The target was Carrier domain-containing protein, with this sequence: MNNAEKLKELVLDVLLIDDDQYHVDLNRADVSTWDSLGVVALAVGVHETFDHHMTPDEAVAVQSVRDIVSYLESKGLTFEES

The starting binder was this nanobody: EVQLVESGGGLVQAGGSLRLSCAASGFTFDDIVSGWYRQAPGKQRVVVASIDSEDLILYANSVKGRFTISRDNAKNTVYLQMNSLKPEDTAVYYCARISRGEGRYERSWGQGTQVTVSS

Structure prediction before any mutation:
């Protein structure tokens, strides 16, 4: 799987949402499961999936899936259109 | 099925302390993150503290320096030590957990324990 597909799968699994709810601009404000525990669980999942450990400040700053993409791109990953 | 049971709530005077416990039963799944939420009368349930599988700890600003979250993996229990309690800490406190078993994530909630802080 490419990086965009890996990230999508992680987000669906952690946030317990359906495939048709997912888009790269999906925002924390619109997803009830993306609460404080969801934020931490996603950060753990990013570490397990992409081998990059978000700091607490980095994890809390994420508001959308695009923010996770931007973080990973800053670490050298490339994302293809999903 | 995972069940979470809170205990340790009660009535306490302002300035006092309580220690909440959240025991998990019936599973050996990986604990990804555990936390405490609280819901005051007429308000939304909000996070108070969390601790993840790598011991990363986060607190709400309103409780920093007064509350301490910890866990005992051997007992599958998460604790919230609450010191210097204020009337505004009055709420039902819920523990929550996100765990991963058999490649699936699962979110569990306890039934809640009442904490009442009198002035």
């Amino acid at each position: 799987m490419n990086n965009a597909e890996k990230l999508k799968e992680l987000v669906l699994d952690v946030l317990l949402i359906d495939d048709d709810q997912y888009h790269v601009d999906l925002n924390r404000a619109d997803v009830s499961t993306w609460d404080s525990l969801g934020v931490v669980a996603l950060a753990v999942g990013v570490h397990e999936t992409f081998d990059h450990h978000m700091t607490p400040d980095e994890a809390v700053a994420v508001q959308s899936v695009r923010d996770i993409v931007s973080y990973l791109e800053s670490k050298g990953l490339t994302f293809e259109e999903s | 099925e995972v069940q979470l049971v809170e205990s340790g709530g009660g009535l306490v005077q302002a300035g006092g302390s309580l220690r909440l416990s959240c025991a998990a039963s019936g599973f050996t799944f990986d604990d990804i993150v555990s936390g405490w939420y609280r819901q005051a009368p007429g308000k939304q349930r909000v996070v108070v503290a969390s601790i993840d599988s790598e011991d990363l700890i986060l607190y709400a600003n309103s409780v920093k320096g007064r509350f301490t979250i910890s866990r005992d993996n051997a007992k599958n229990t998460v604790y919230l030590q609450m010191n210097s309690l204020k009337p505004e800490d009055t709420a039902v406190y819920y523990c929550a957990r996100i765990s991963r078993g058999e490649g699936r994530y699962e979110r569990s909630w306890g039934q809640g324990t009442q904490v009442t802080v009198s002035s």

Every structure and outcome here was computed, not measured, with changes in binding reflecting how a predictive model judged each variant's interface.

## Step 1: Positions 32 and 56

We began with valine in place of the binder's Ile32, in CDR1, and phenylalanine in place of Leu56, in CDR2. The isoleucine had touched target Ala41 and Val44, and the leucine target Pro56. Predicted binding went down. Both new residues kept those contacts and Phe56 added target Val40, but binder Glu54 lost its hydrogen bonds to target His47 and His53, a plausible cost.

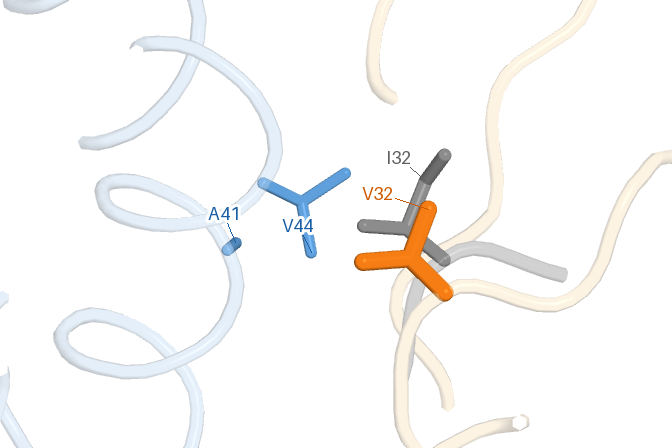
Valine (orange) in place of Ile32 (gray), with target Ala41 and Val44 in blue. These views use one predicted model apiece and draw its polar contacts as dashes; the text counts only contacts that most of the models share.

## Step 2: Positions 53 and 98

Next came valine in place of Ser53, which grazed target Val44 from CDR2, and tyrosine in place of Ile98, which rested on target Leu37 and Ala41 from CDR3. The pair yielded a far looser predicted binder. The bulky ring may not have fitted, but the model could not place this nanobody reliably, leaving us no contacts to inspect.

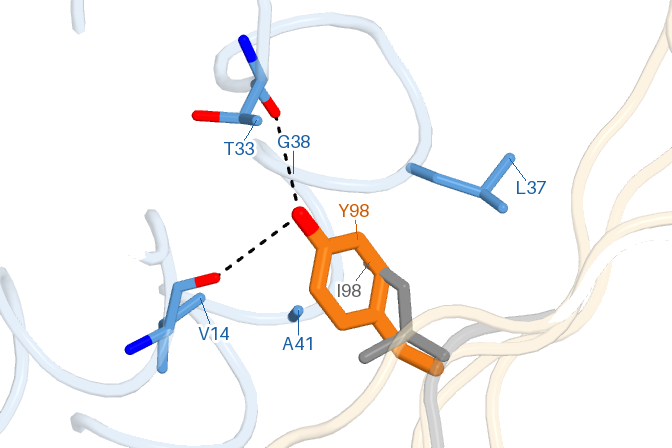
Tyrosine in place of Ile98, with target Leu37, Gly38 and Ala41.

## Step 3: Position 33

Still on the starting design, we had alanine in place of Val33, a CDR1 residue lying against target Leu37 and Val40. The mutation tightened modelled binding, and this became the current lead. Ala33 touched target Ala41 instead, while binder Ser50 gained packing and a hydrogen bond with target Ser36. The smaller side chain probably let the surfaces settle differently, outweighing a lost salt bridge between binder Arg107 and target Asp35.

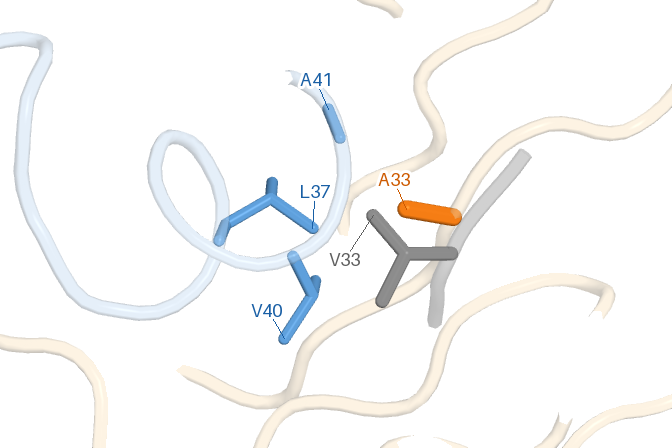
Alanine in place of Val33, with target Leu37, Val40 and Ala41.

## Step 4: Positions 52 and 53

This step put valine in place of Asp52 and isoleucine in place of Ser53. The aspartate had leaned on target Val40 and Val44, and the serine had skimmed Val44. Expected binding fell sharply. Val52 kept the same partners, Ile53 found no stable one, and binder Glu54 stopped packing against target Val44, His47 and His53. Adjacent branched side chains may have distorted CDR2.

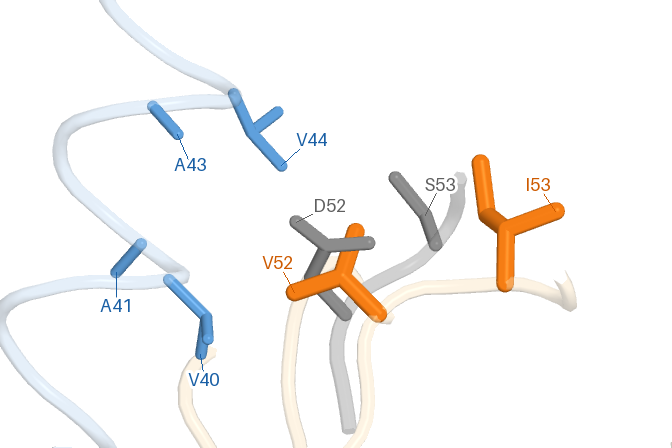
Valine in place of Asp52 and isoleucine in place of Ser53, with target Val40 and Val44.

## Step 5: Position 54

Then came serine in place of Glu54. This CDR2 glutamate had lain against target Val44, His47 and His53, hydrogen-bonding to both histidines. The result was a looser predicted binder than the current lead. Ser54 only brushed target His53, presumably too short to bridge the gap the glutamate had spanned.

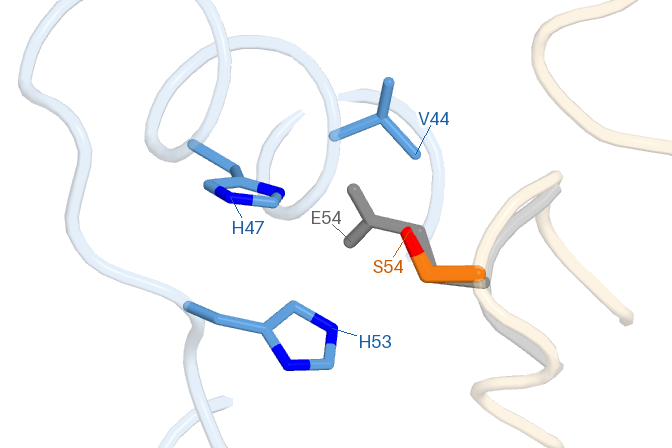
Serine in place of Glu54, with target Val44, His47 and His53.

## Step 6: Position 50

Here we had asparagine in place of Ser50, in CDR2. The serine had touched target Ser36 and Val40, with hydrogen bonds to Ser36 and the Leu37 backbone. Built into the current lead, the mutation loosened computed binding. Asn50 retained all of that, but binder Leu58 came away from target Ser36 and Val39. The larger amide may have displaced neighboring packing.

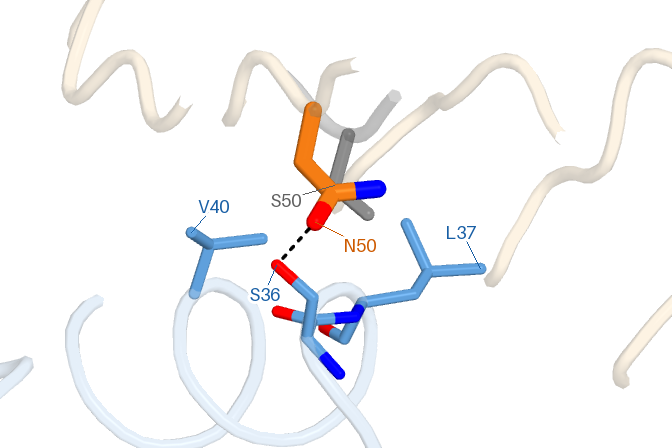
Asparagine in place of Ser50, with target Ser36, Leu37 and Val40.

## Step 7: Position 58

The next mutation was aspartate in place of Leu58, a CDR2 residue nestled among target Ser36, Val39, Val40 and Val60. Predicted binding dropped steeply. Asp58 hydrogen-bonded to target Ser36 but left the valines, and binder Ser50's hydrogen bonds were rearranged. A carboxylate is costly to strip of water and likely suited this greasy patch poorly.

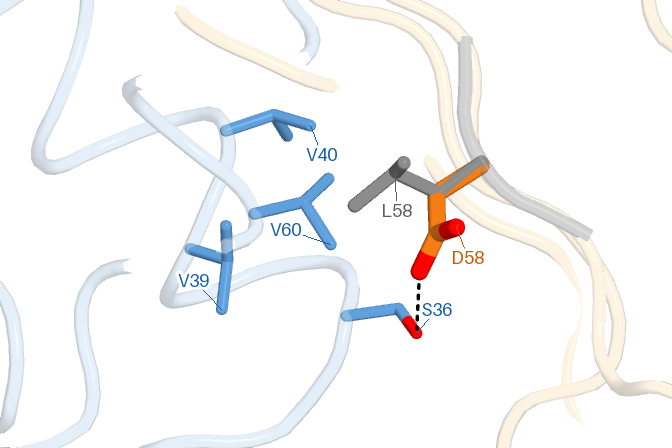
Aspartate in place of Leu58, with target Ser36, Val39, Val40 and Val60.

## Step 8: Position 34

Back in CDR1, we had valine in place of Ser34, which scarcely reached target Leu37. This gave a weaker binder in the model. Val34 made the same marginal contact, so the interface offered no explanation.

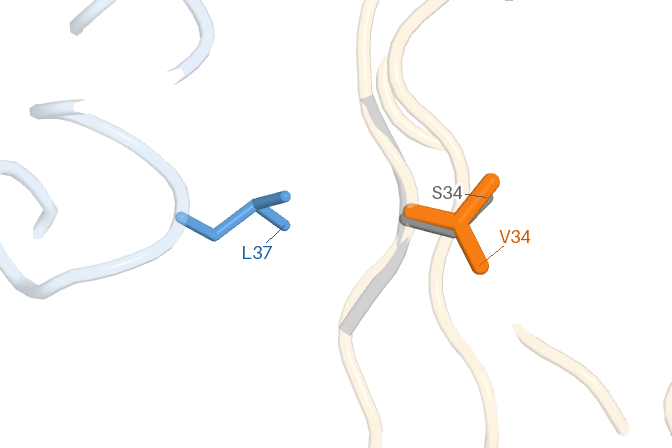
Valine in place of Ser34, with target Leu37.

## Step 9: Position 58

This step put asparagine in place of Leu58, the residue covering target Ser36, Val39, Val40 and Val60. The mutation greatly loosened predicted binding. Asn58 managed only a glancing touch on target Val60, and binder Ser50 lost its hydrogen bond to target Ser36. Since asparagine is neutral, the problem it shared with aspartate was probably the loss of hydrophobic packing.

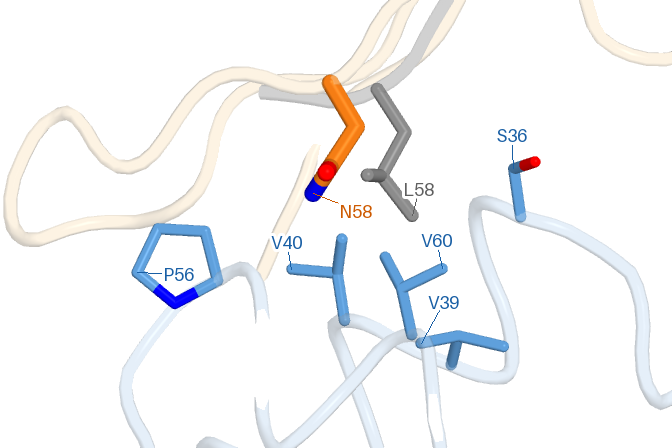
Asparagine in place of Leu58, with target Ser36, Val39, Val40 and Val60.

## Step 10: Positions 54 and 107

Serine in place of Glu54 returned, alongside threonine in place of Arg107 in CDR3. The glutamate had engaged target Val44, His47 and His53, while the arginine hydrogen-bonded to the target's Thr33 backbone. Computed binding moved far downward. Ser54 touched only target His53, and Thr107 merely grazed target Leu16. The fall exceeded that with serine alone, suggesting that the arginine contributed too.

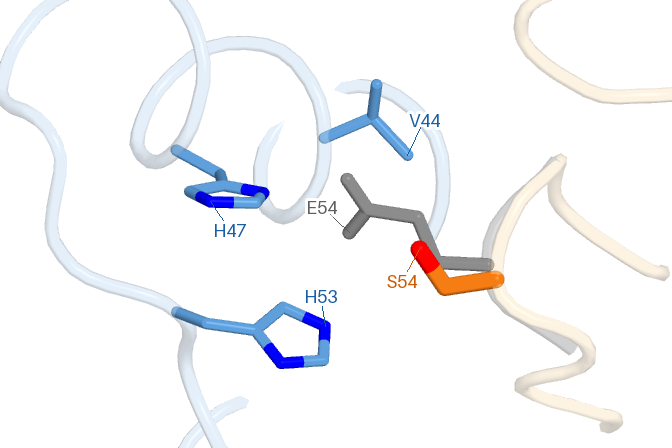
Serine in place of Glu54, with target Val44, His47 and His53.

## Step 11: Positions 52 and 56

Next were serine in place of Asp52, which touched target Val40 and Val44, and methionine in place of Leu56, which touched target Val40 and Pro56. Together they yielded a tighter predicted binder, and both joined Ala33 in the current lead. On the target, Ser52 kept only Val40, while Met56 spread across Val40, Ala43, Pro56 and Ala59. Methionine's flexible reach may have helped, as may removing a charge beside the valines, but neither mutation was tested alone.

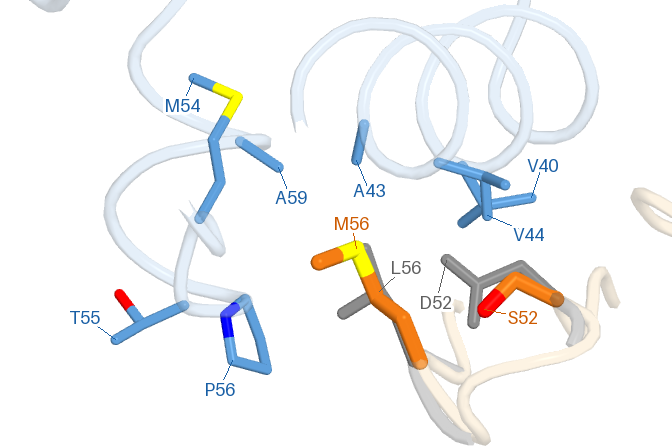
Methionine in place of Leu56 and serine in place of Asp52, with target Val40, Ala43, Val44, Pro56 and Ala59.

## Step 12: Positions 51 and 107

We then had tyrosine in place of Ile51, which skimmed target Val40 from CDR2, and leucine in place of Arg107, the partner of target Thr33. These mutations loosened modelled binding. Tyr51 stayed peripheral, Leu107 met target Leu16 instead of Thr33, and binder Glu54 let go of target Val44 and His47. The lost hydrogen bonds likely mattered, though we could not divide the blame.

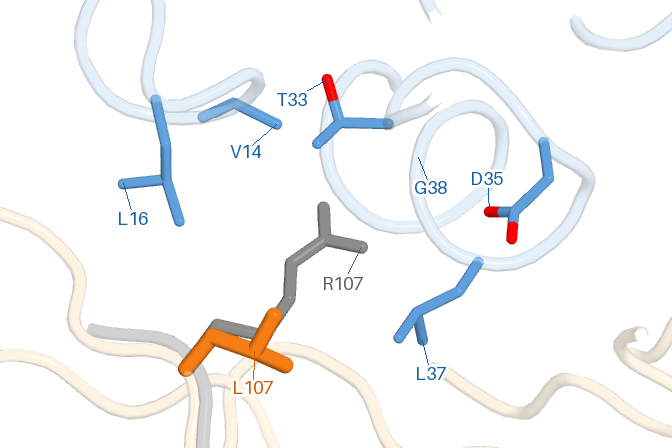
Leucine in place of Arg107, with target Leu16, Thr33 and Asp35.

## Step 13: Positions 33 and 54

This step combined glutamine in place of Ala33, which sat on target Ala41, with leucine in place of Glu54, which contacted target Val44 and His47. Expected binding declined sharply. Gln33 extended onto target Leu37 and Val40, and binder Ser50 lost its bond to that leucine's backbone. Leu54 lay against target His47 and His53, but its side chain could not hydrogen-bond. Crowding and lost polar pairing may both have contributed.

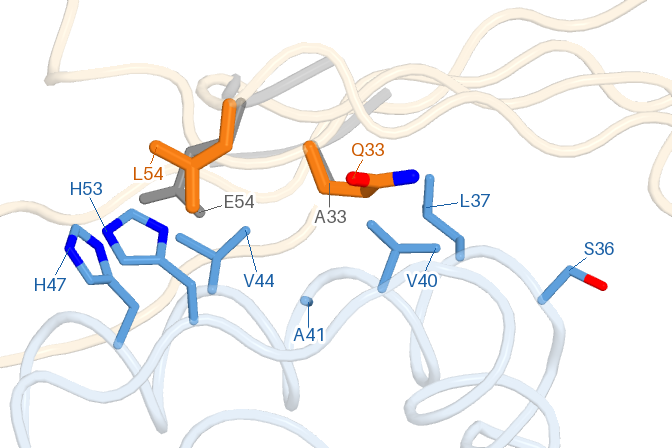
Leucine in place of Glu54 and glutamine in place of Ala33, with target Leu37, Val40, Ala41, His47 and His53.

## Step 14: Position 105

In CDR3 came arginine in place of Tyr105, which rested on target Leu10, Asp13 and Val14. This yielded a binder predicted to be about equivalent to the current lead, and it was not kept. Arg105 gave up target Leu10, retained a backbone hydrogen bond with Asp13, and formed salt bridges to target Asp13 and Glu48. Charge pairing apparently offset the lost packing.

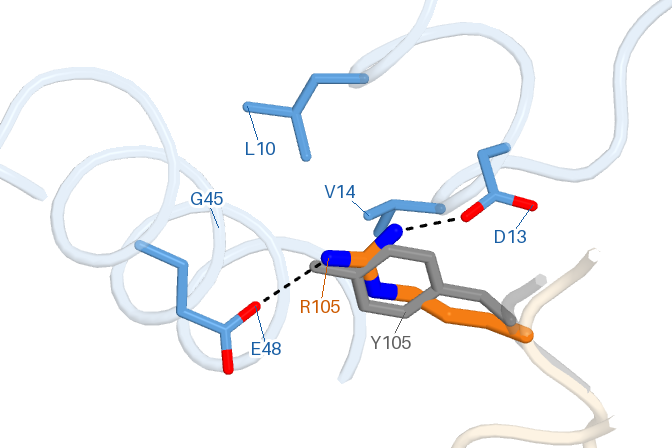
Arginine in place of Tyr105, with target Leu10, Asp13, Val14 and Glu48.

## Step 15: Position 98

Next was valine in place of Ile98, over target Leu37 and Ala41. The mutation roughly preserved computed binding, and the current lead stood. Val98 reached the same residues, so isoleucine's extra carbon seemed dispensable.

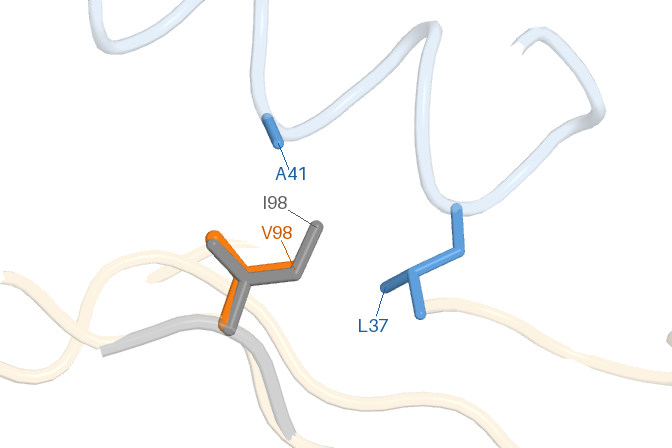
Valine in place of Ile98, with target Leu37 and Ala41.

## Step 16: Position 33

Valine in place of Ala33 restored the starting residue where alanine had been touching target Ala41. Predicted binding went steeply down. Val33 contacted more of the target, covering Leu37, Val40 and Ala41, yet binder Ser50 lost its hydrogen bonds to target Ser36 and the Leu37 backbone. As with glutamine, added bulk here seemed to come at Ser50's expense.

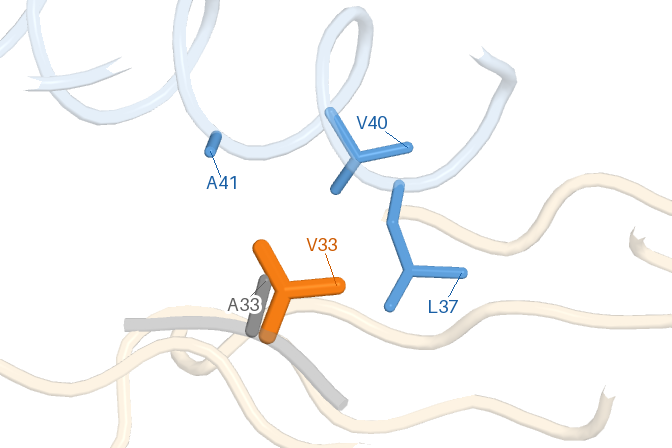
Valine in place of Ala33, with target Leu37, Val40 and Ala41.

## Step 17: Position 53

Then we had methionine in place of Ser53, which hardly met target Val44. The modelled binder was about level with the current lead, so the serine stayed. Met53 did settle against Val44, but perhaps that contact was too exposed to add much.

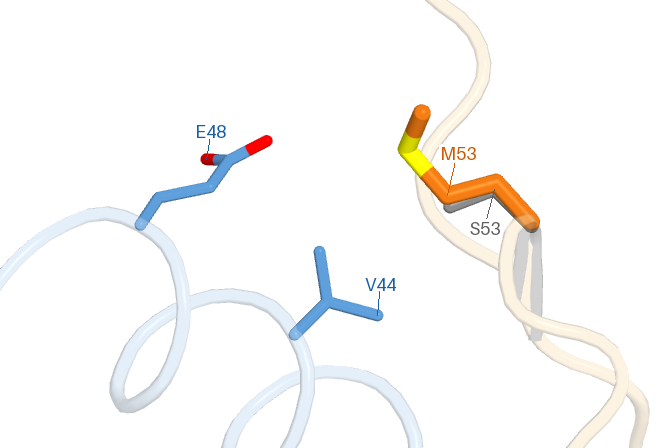
Methionine in place of Ser53, with target Val44 and Glu48.

## Step 18: Positions 32 and 104

This step paired valine in place of Ile32, on target Ala41 and Val44, with glycine in place of Arg104, a CDR3 residue salt-bridged to target Asp13. The mutations left predicted binding essentially unchanged, and neither was adopted. Val32 held its contacts, while Gly104 had no lasting ones. The salt bridge thus looked expendable, and phenylalanine became the likelier cause of the decline in step 1.

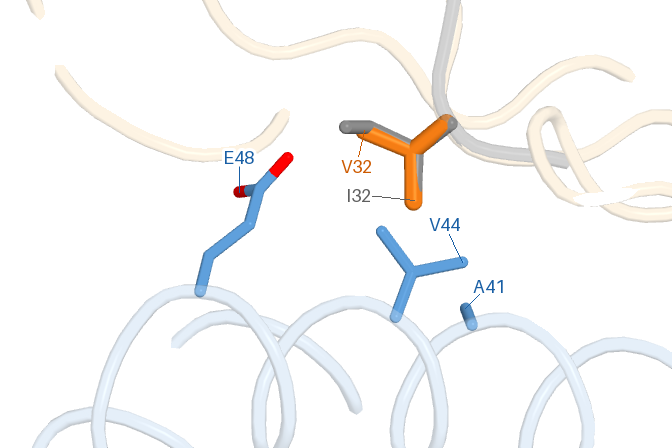
Valine in place of Ile32, with target Ala41, Val44 and Glu48.

## Step 19: Positions 33 and 53

Here we had valine in place of both Ala33, which touched target Ala41, and Ser53, which brushed target Val44. Computed binding moved downward, and the current lead stayed. Val53 rested on target Val44 and Val33 added target Leu37 and Val40, but binder Ser50 again lost its hold on target Ser36. That pointed once more to crowding at position 33.

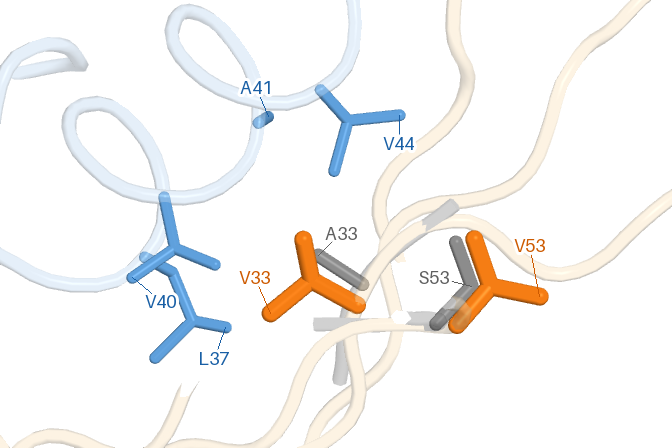
Valine in place of both Ala33 and Ser53, with target Leu37, Val40, Ala41 and Val44.

## What the predictions favored

The best design carried alanine in place of Val33, serine in place of Asp52 and methionine in place of Leu56. It was predicted to bind far better than the start, with a confidently modelled interface.

Its sequence was: EVQLVESGGGLVQAGGSLRLSCAASGFTFDDIASGWYRQAPGKQRVVVASISSEDMILYANSVKGRFTISRDNAKNTVYLQMNSLKPEDTAVYYCARISRGEGRYERSWGQGTQVTVSS

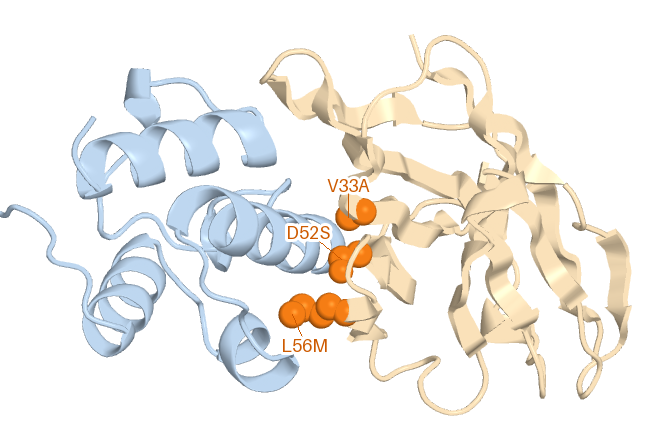
The final complex, with the target pale blue, the binder pale orange and side chains that differ from the start as orange spheres.

So what did this target want? The predictions favored hydrophobic cover for the helical surface around its Leu37, Val40, Ala41 and Val44. On the binder, that meant leucine at 58, aliphatic residues at 32 and 98, and methionine at 56 together with serine at 52. Alanine was preferred at 33, apparently because it let the small Ser50 hydrogen-bond to target Ser36 and the Leu37 backbone.

Around that core, they favored long polar side chains, with binder Glu54 reaching target His47 and binder Arg107 reaching the target's Thr33 backbone. The binder's framework Tyr37 hydrogen-bonded to target Asp35 but was never varied. Binder position 105 accepted tyrosine or arginine, and 53 serine or methionine.

The predictions argued against short polar residues at binder position 58, serine at 54, valine at 34 and added bulk at 33 or 50. At those last two positions, larger side chains touched more of the target but disturbed their neighbors' contacts, and predicted binding fell.